Q: The target is an HMA domain-containing protein from Actinomycetes, possibly just one domain of it.

Target sequence: MRTNYTVTGMTCGHCAAAITEEVSEIGGVSAVKVDHEAGSMVVTSDAVVDQSAIDAALSEAGDYTAVPV

Starting minibinder: SPPFLSAETLRIMERFEALTGGRYDEEDLRRLSPETAREAREIMIELLRAEEMDEGYIRQQLRGFDPDDPESRARLARRMIREMRRMLREAAQQ

Co-folded model of the target and the binder:
């Protein structure tokens, strides 16, 4: 399944790479596509990813927030 | 030509390794002193600037740092370790 997020705080491509790395570590996530210019993230996963896991991953990547669209 | 890690970047990484004793376990990172964490913050700024990272990105990595909070100290160190590992991985692939 694919879940879309609006991501706040991204300023460059390095942000996208950091977020991608951290979110990809979440169990059940098979793909992550981040667009820093659009402020968006698409997560492909086996099931709905718990928001607390998304929040933890973004906190590890930097000062970013993600909300489902 | 492939991107290289400059001698400056490698020396900055060595300073961080010396500061932490190369101990990157969560328990060790949470036990970093506030003074050590403040030094780690300065080293991280130097590293990211030496690699010409965007200033907005650098600010994002450092926002909310609280040297009196063990979790904040550990988080800073974890972010630094990830940056170093990514830089080394990219250099090795070139």
């Amino acid at each position: 399944m694919r879940t879309n997020y609006t991501v706040t705080g991204m300023t460059c491509g390095h942000c996208a790479a950091a977020i991608t790395e951290e979110v990809s570590e979440i169990g059940g996530v098979s793909a992550v596509k981040v667009d820093h210019e659009a402020g968006s993230m698409v997560v492909t996963s086996d099931a709905v990813v718990d928001q607390s896991a998304i929040d933890a991953a973004l906190s590890e990547a930097g000062d970013y927030t993600a909300v489902p669209v | 030509s492939p991107p290289f890690l400059s001698a400056e970047t490698l020396r900055i990484m060595e300073r961080f390794e010396a500061l932490t004793g190369g101990r990157y376990d969560e328990e060790d990172l949470r036990r970093l002193s506030p003074e050590t964490a403040r030094e780690a913050r300065e080293i991280m700024i130097e590293l990211l600037r030496a690699e010409e990272m965007d200033e907005g990105y650098i600010r994002q990595q450092l926002r909310g740092f609280d040297p009196d909070d063990p979790e904040s100290r550990a988080r800073l160190a974890r972010r630094m370790i990830r940056e170093m590992r990514r830089m080394l991985r990219e250099a090795a692939q070139q």

How does this design sit on the target?

A: The 94-residue, largely helical binder has no reliably placed binding mode. All structures and outcomes here are computed predictions, not assay results.

Q: Round 1 puts D25→P in a binder loop. Is it predicted to improve on the starting design?

A: No, they are roughly equal. Proline removes a charge and restricts the backbone, but the binder's placement stays uncertain. The start remains the working design.

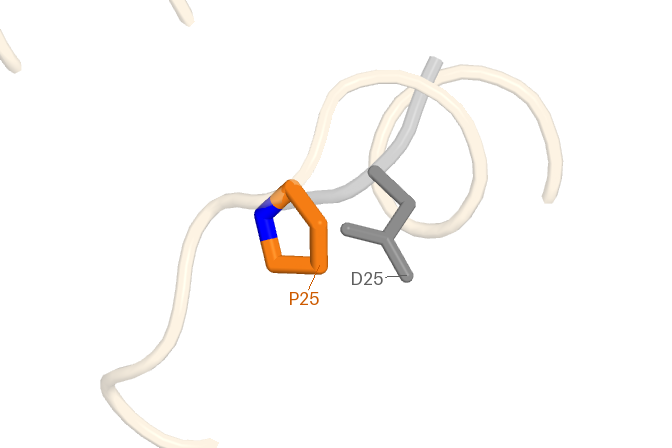
D25→P, with no target residue close enough to draw; close-ups show old side chains in gray, new ones in orange and target residues in blue. Dashes in these pictures mark polar contacts in a single prediction; only those that persist from model to model count as bonds in the text.

Q: Round 2 combines Y57→Q and Q60→E in binder helix 4. Is that affinity-enhancing, affinity-reducing or neutral?

A: Affinity-reducing, by prediction. An aromatic ring goes and a negative charge arrives, but neither design docks convincingly, so contacts cannot explain the drop. Both are discarded.

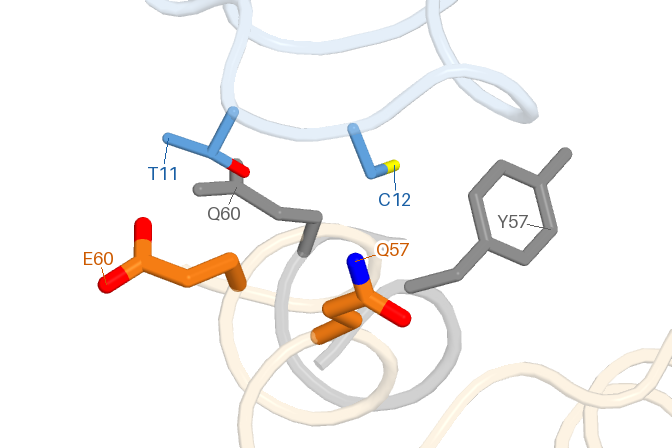
Y57→Q and Q60→E near target T11 and C12, with the old binder laid onto the new pose.

Q: How would binding shift with Q60→N alone in round 3?

A: It would probably strengthen. A well-defined pose appears, with binder N60 hydrogen-bonding to the backbone of target D63 and resting against D63 and Y64. Asparagine is one carbon shorter than glutamine, which may put its amide at the right distance from that loop. This becomes the working design.

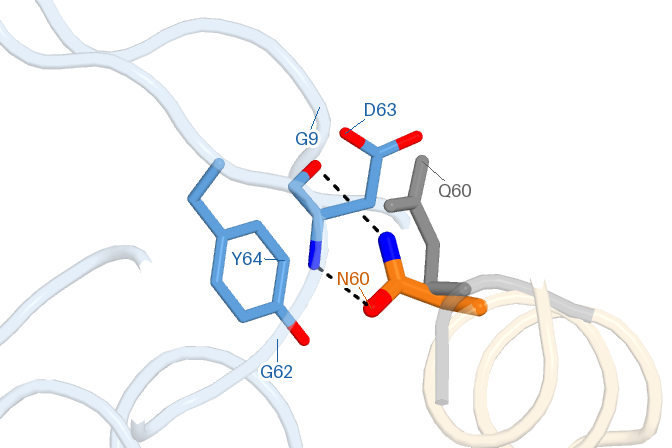
Q60→N with target G9, G62, D63 and Y64.

Q: Rate round 4, R63→A in a binder loop: helps, hurts or neutral?

A: Neutral in the prediction. Alanine still touches target D63 but gives up arginine's salt bridge to it, while binder N60 gains a hydrogen bond to target Y64. The bridge seems dispensable, though R63 stays.

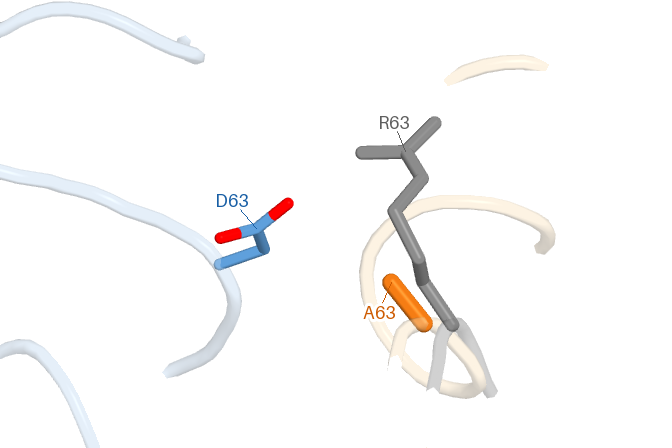
R63→A with target D63.

Q: Is round 5, R82→E in binder helix 5, a predicted improvement?

A: No, a large step backward. R82 forms a salt bridge with target E22, lies against E21 and A61, and hydrogen-bonds to the backbone of E60 and A61. Glutamate cannot donate those bonds and is probably repelled by this acidic patch. The defined pose disappears, and R82 is retained.

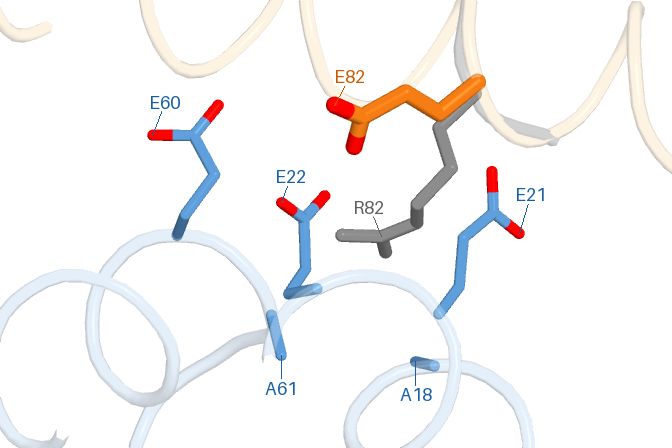
R82→E laid onto the earlier pose, with target A18, E21, E22, E60 and A61.

Q: How would you classify round 6, G56→D with N60→Q, both in helix 4?

A: As strongly affinity-reducing in the model. Binder G56 only grazes target T11, and aspartate might crowd that spot. Glutamine undoes the change that first anchored the binder at target D63 and Y64. Placement becomes uncertain again, either substitution could be responsible, and neither is kept.

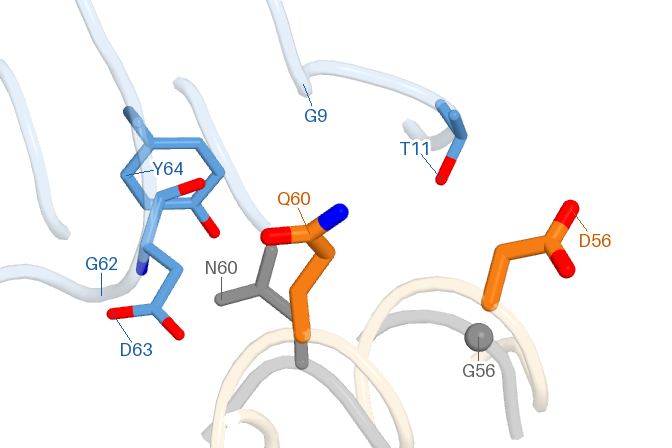
G56→D and N60→Q with target G9, T11, G62, D63 and Y64.

Q: What would Q61→F, in the same helix, do to binding in round 7?

A: It would likely weaken it. Phenylalanine leans on target G62 but cannot replace glutamine's hydrogen bond to the backbone of target A61. Binder D54 and Y57 gain contacts, yet R79 loses its backbone bonds to target S59 and E60, R78 leaves E60, and binder E71 comes near that like-charged residue. The ring seems to disturb a polar network, so Q61 stays.

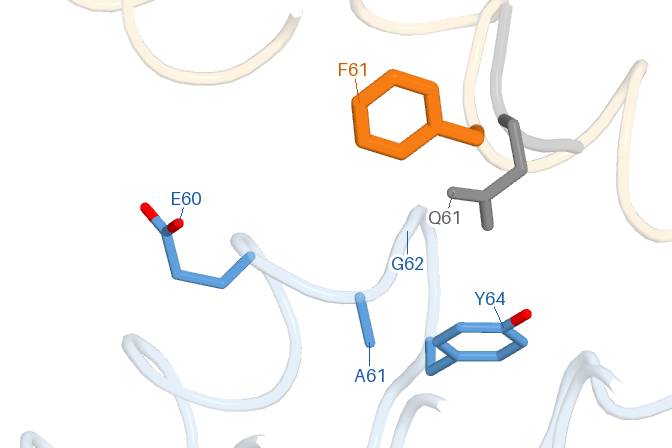
Q61→F with target E60, A61, G62 and Y64.

Q: Round 8 pairs D54→S, in a binder loop, with N60→E. Does that help or hurt?

A: It is predicted to hurt greatly, and no dependable pose survives. Binder D54 only brushes target T11 and C12, whereas glutamate replaces N60's amide with a longer, negative side chain beside target D63. That makes N60→E the likelier cause, though it is not isolated. Both are dropped.

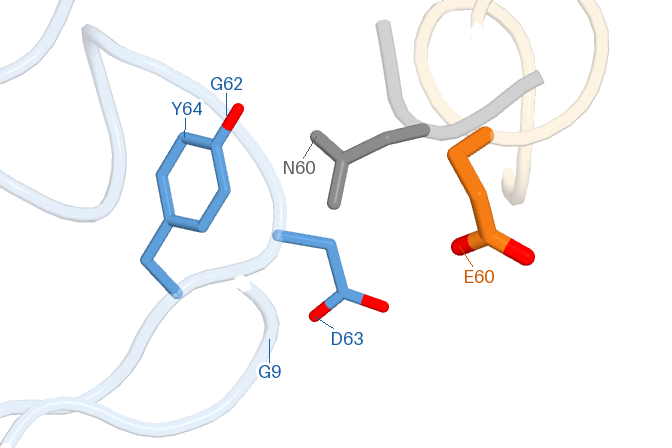
N60→E laid onto the earlier pose, with target G9, G62, D63 and Y64.

Q: Is M53→V, in the loop before helix 4, expected to beat the working design in round 9?

A: Yes, an improvement. Both side chains sit against target H14, and binder Y57 now also reaches target A18. Compact, branched valine may fit the histidine more snugly than flexible methionine. V53 is carried forward.

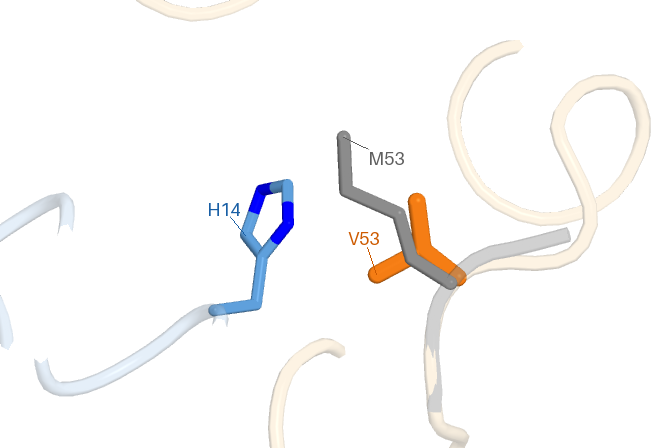
M53→V with target H14.

Q: Where does R79→Q, in helix 5, fall for affinity in round 10?

A: It is modelled as strongly affinity-reducing. Arginine hydrogen-bonds to the backbone of target S59 and E60, while the shorter, uncharged glutamine just skims E60 and A61. Binder R75 picks up S59 and R82 bridges to E60, apparently without compensating, and Y57 leaves target A18. R79 stays.

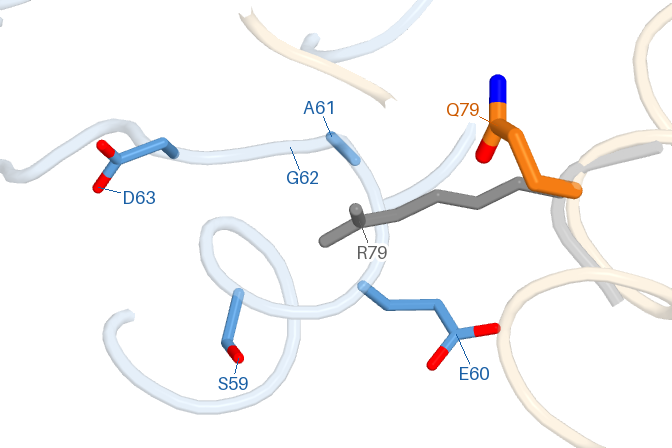
R79→Q with target S59, E60, A61, G62 and D63.

Q: How would binding respond in round 11 to Y57→R together with R86→K in helix 5?

A: It would likely weaken sharply, with the docking no longer certain. Binder Y57 covers target H14, C15 and A18, a surface that plausibly suits a ring better than a charge. R86 hydrogen-bonds to target H14 and pairs with E21; lysine keeps the charge but has less reach and fewer donors. The effects cannot be separated, and neither change is adopted.

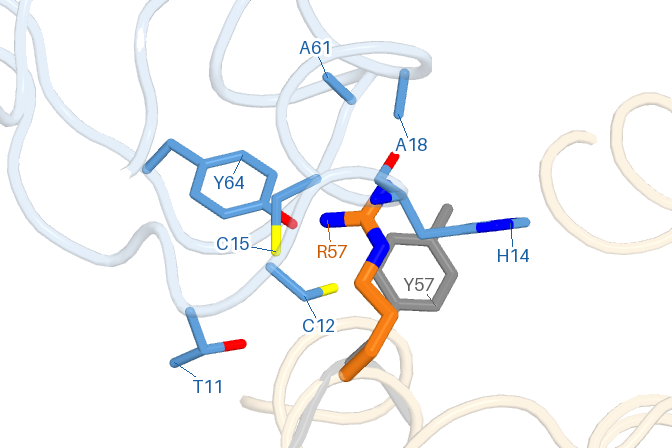
Y57→R laid onto the earlier pose, with target T11, C12, H14, C15, A18, A61 and Y64.

Q: Round 12 returns to R63→A, now with V53 present. How does it rate?

A: Neutral, as computed. The salt bridge to target D63 goes and alanine hardly reaches it, again suggesting that this pairing adds little. The working design is unchanged.

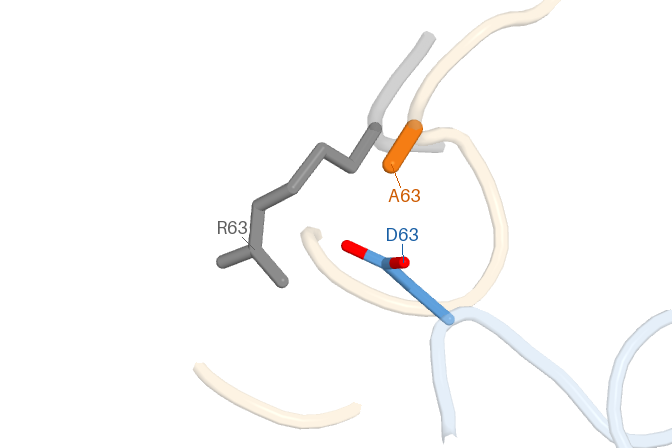
R63→A beside target D63.

Q: Does round 13, E83→D with L88→R in helix 5, come out ahead in the predictions?

A: Yes, an improvement. The shorter aspartate loses binder E83's hydrogen bond to target H14, and position 88 has no lasting target contact before or after. Binder R86 gains packing against target A17, while Y57 loses A18. These contacts do not clearly explain the gain, and neither substitution can be credited alone. Both join the working design.

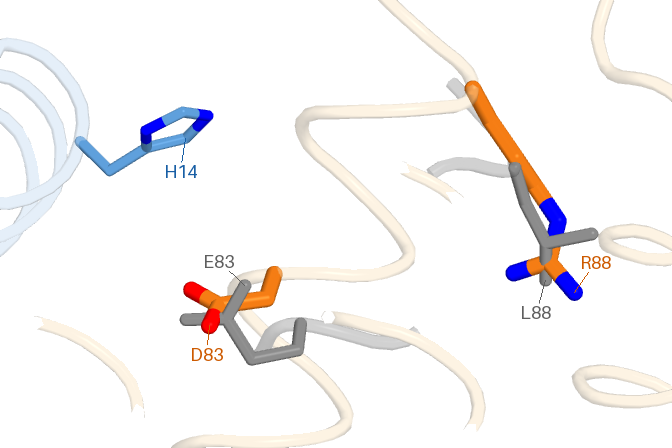
E83→D and L88→R with target H14.

Q: Which affinity class fits R86→E in round 14?

A: Affinity-reducing, the model indicates. Arginine lies along target A17 and E21 and forms a salt bridge with E21; glutamate puts like charges together instead. Binder R89 also loses its bridge to E21, and Y57 slips off target C12. Repulsion is the probable cause, and R86 remains.

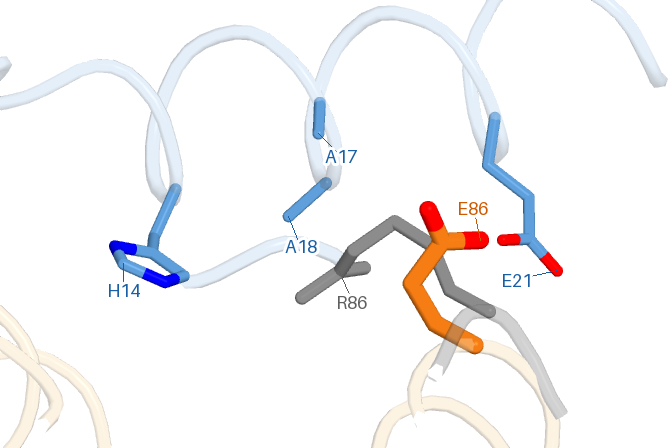
R86→E with target H14, A17, A18 and E21.

Q: Would binding shift with L62→I, in helix 4, in round 15?

A: Probably not. The side chains are similar in size and hydrophobicity, and neither steadily touches the target. L62 stays.

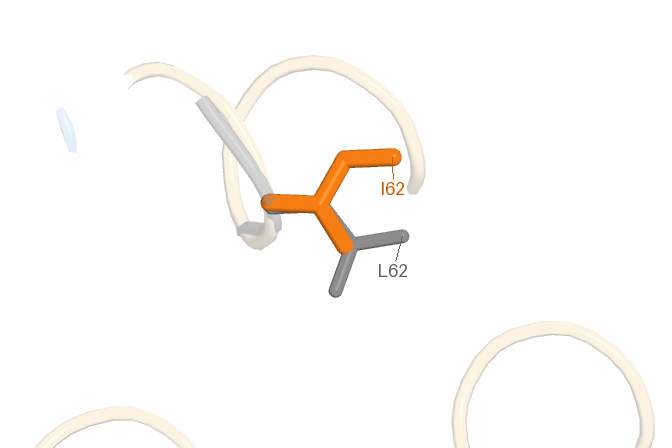
L62→I, with no target residue close enough to draw.

Q: Does E26→D, in binder helix 2, help or hurt in round 16?

A: Neither, by prediction. It shortens a side chain but keeps its charge, and neither version holds a target contact. E26 stays.

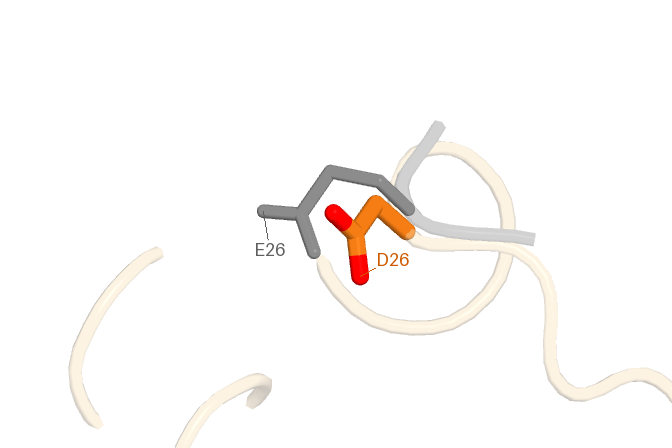
E26→D, with no target residue near enough to show.

Q: Is round 17, Y57→P with R63→L, predicted to be an advance?

A: No, a large step backward, leaving no trustworthy pose. Proline removes the ring lying on target C12, H14 and C15 and may distort helix 4. Leucine removes the bridge to target D63. Since alanine at binder position 63 is tolerated, proline is the stronger suspect, without proof. Both are rejected.

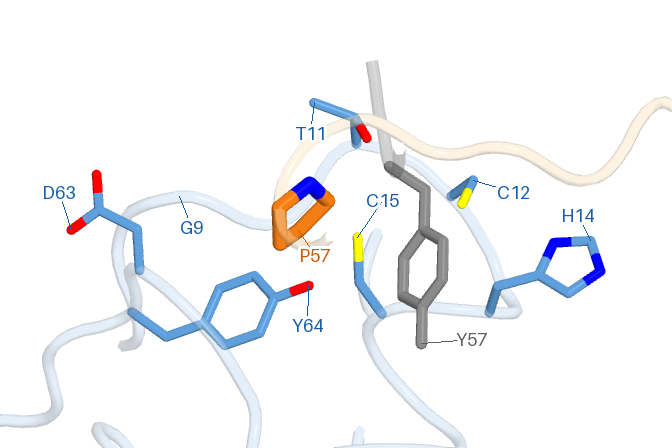
Y57→P laid onto the earlier pose, with target G9, T11, C12, H14, C15, D63 and Y64.

Q: How would you classify round 18, E17→A in binder helix 1 with V53→A?

A: As affinity-reducing, computationally. Binder position 17 has no steady target contact either way. A53 still meets target H14 but offers less surface than valine, a plausible cause, although E17→A could affect the binder's own fold. Neither is kept.

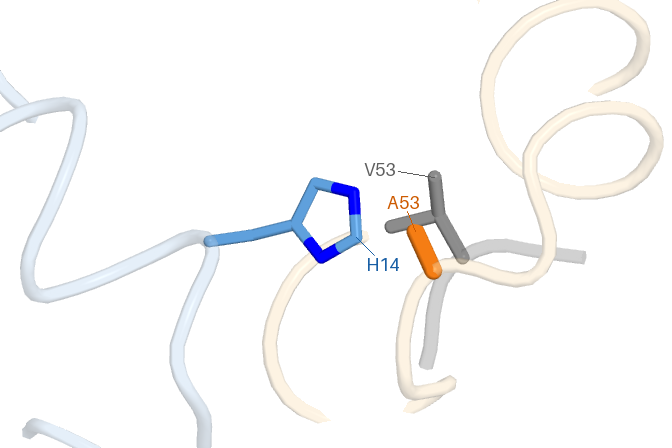
V53→A with target H14.

Q: Which design is best overall?

A: The one from round 13, carrying M53→V, Q60→N, E83→D and L88→R. It is predicted to bind far better than the start, with a confidently modelled interface.

Final sequence: SPPFLSAETLRIMERFEALTGGRYDEEDLRRLSPETAREAREIMIELLRAEEVDEGYIRNQLRGFDPDDPESRARLARRMIRDMRRMRREAAQQ

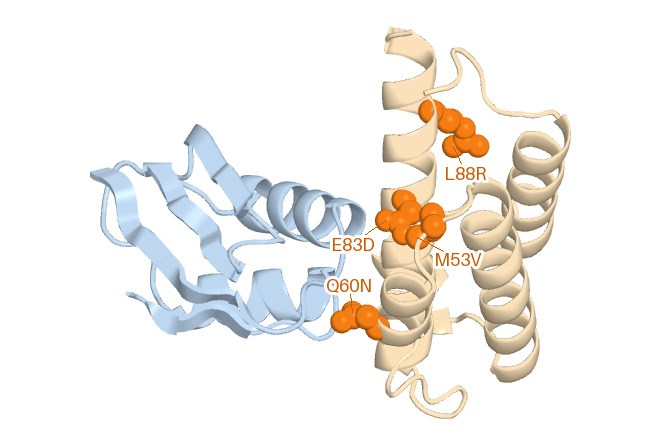
The final complex, with the target pale blue, the binder pale orange and side chains differing from the start as orange spheres.

Q: What does this target want from a binder?

A: The predictions favor arginines along helix 5, facing the target's acids and backbone. Binder R82 meets E22 and the E60–A61 backbone, R79 the S59–E60 backbone, and R86 meets A17 and E21. R78 and R89 add bridges to E60 and E21, though neither is varied.

On helix 4, they favor neutral amides: N60 against target D63 and Y64, and Q61 at the A61 backbone. Around target H14, they favor compact, hydrophobic V53 and aromatic Y57, which also covers C12 and C15, although Y57 is only ever replaced alongside another residue. Binder D54 adds a hydrogen bond to target T11, while R63's salt bridge appears optional.

The predictions argue against acids at binder positions 82 and 86, glutamine at 79, a bulky ring at 61, and longer side chains at 60.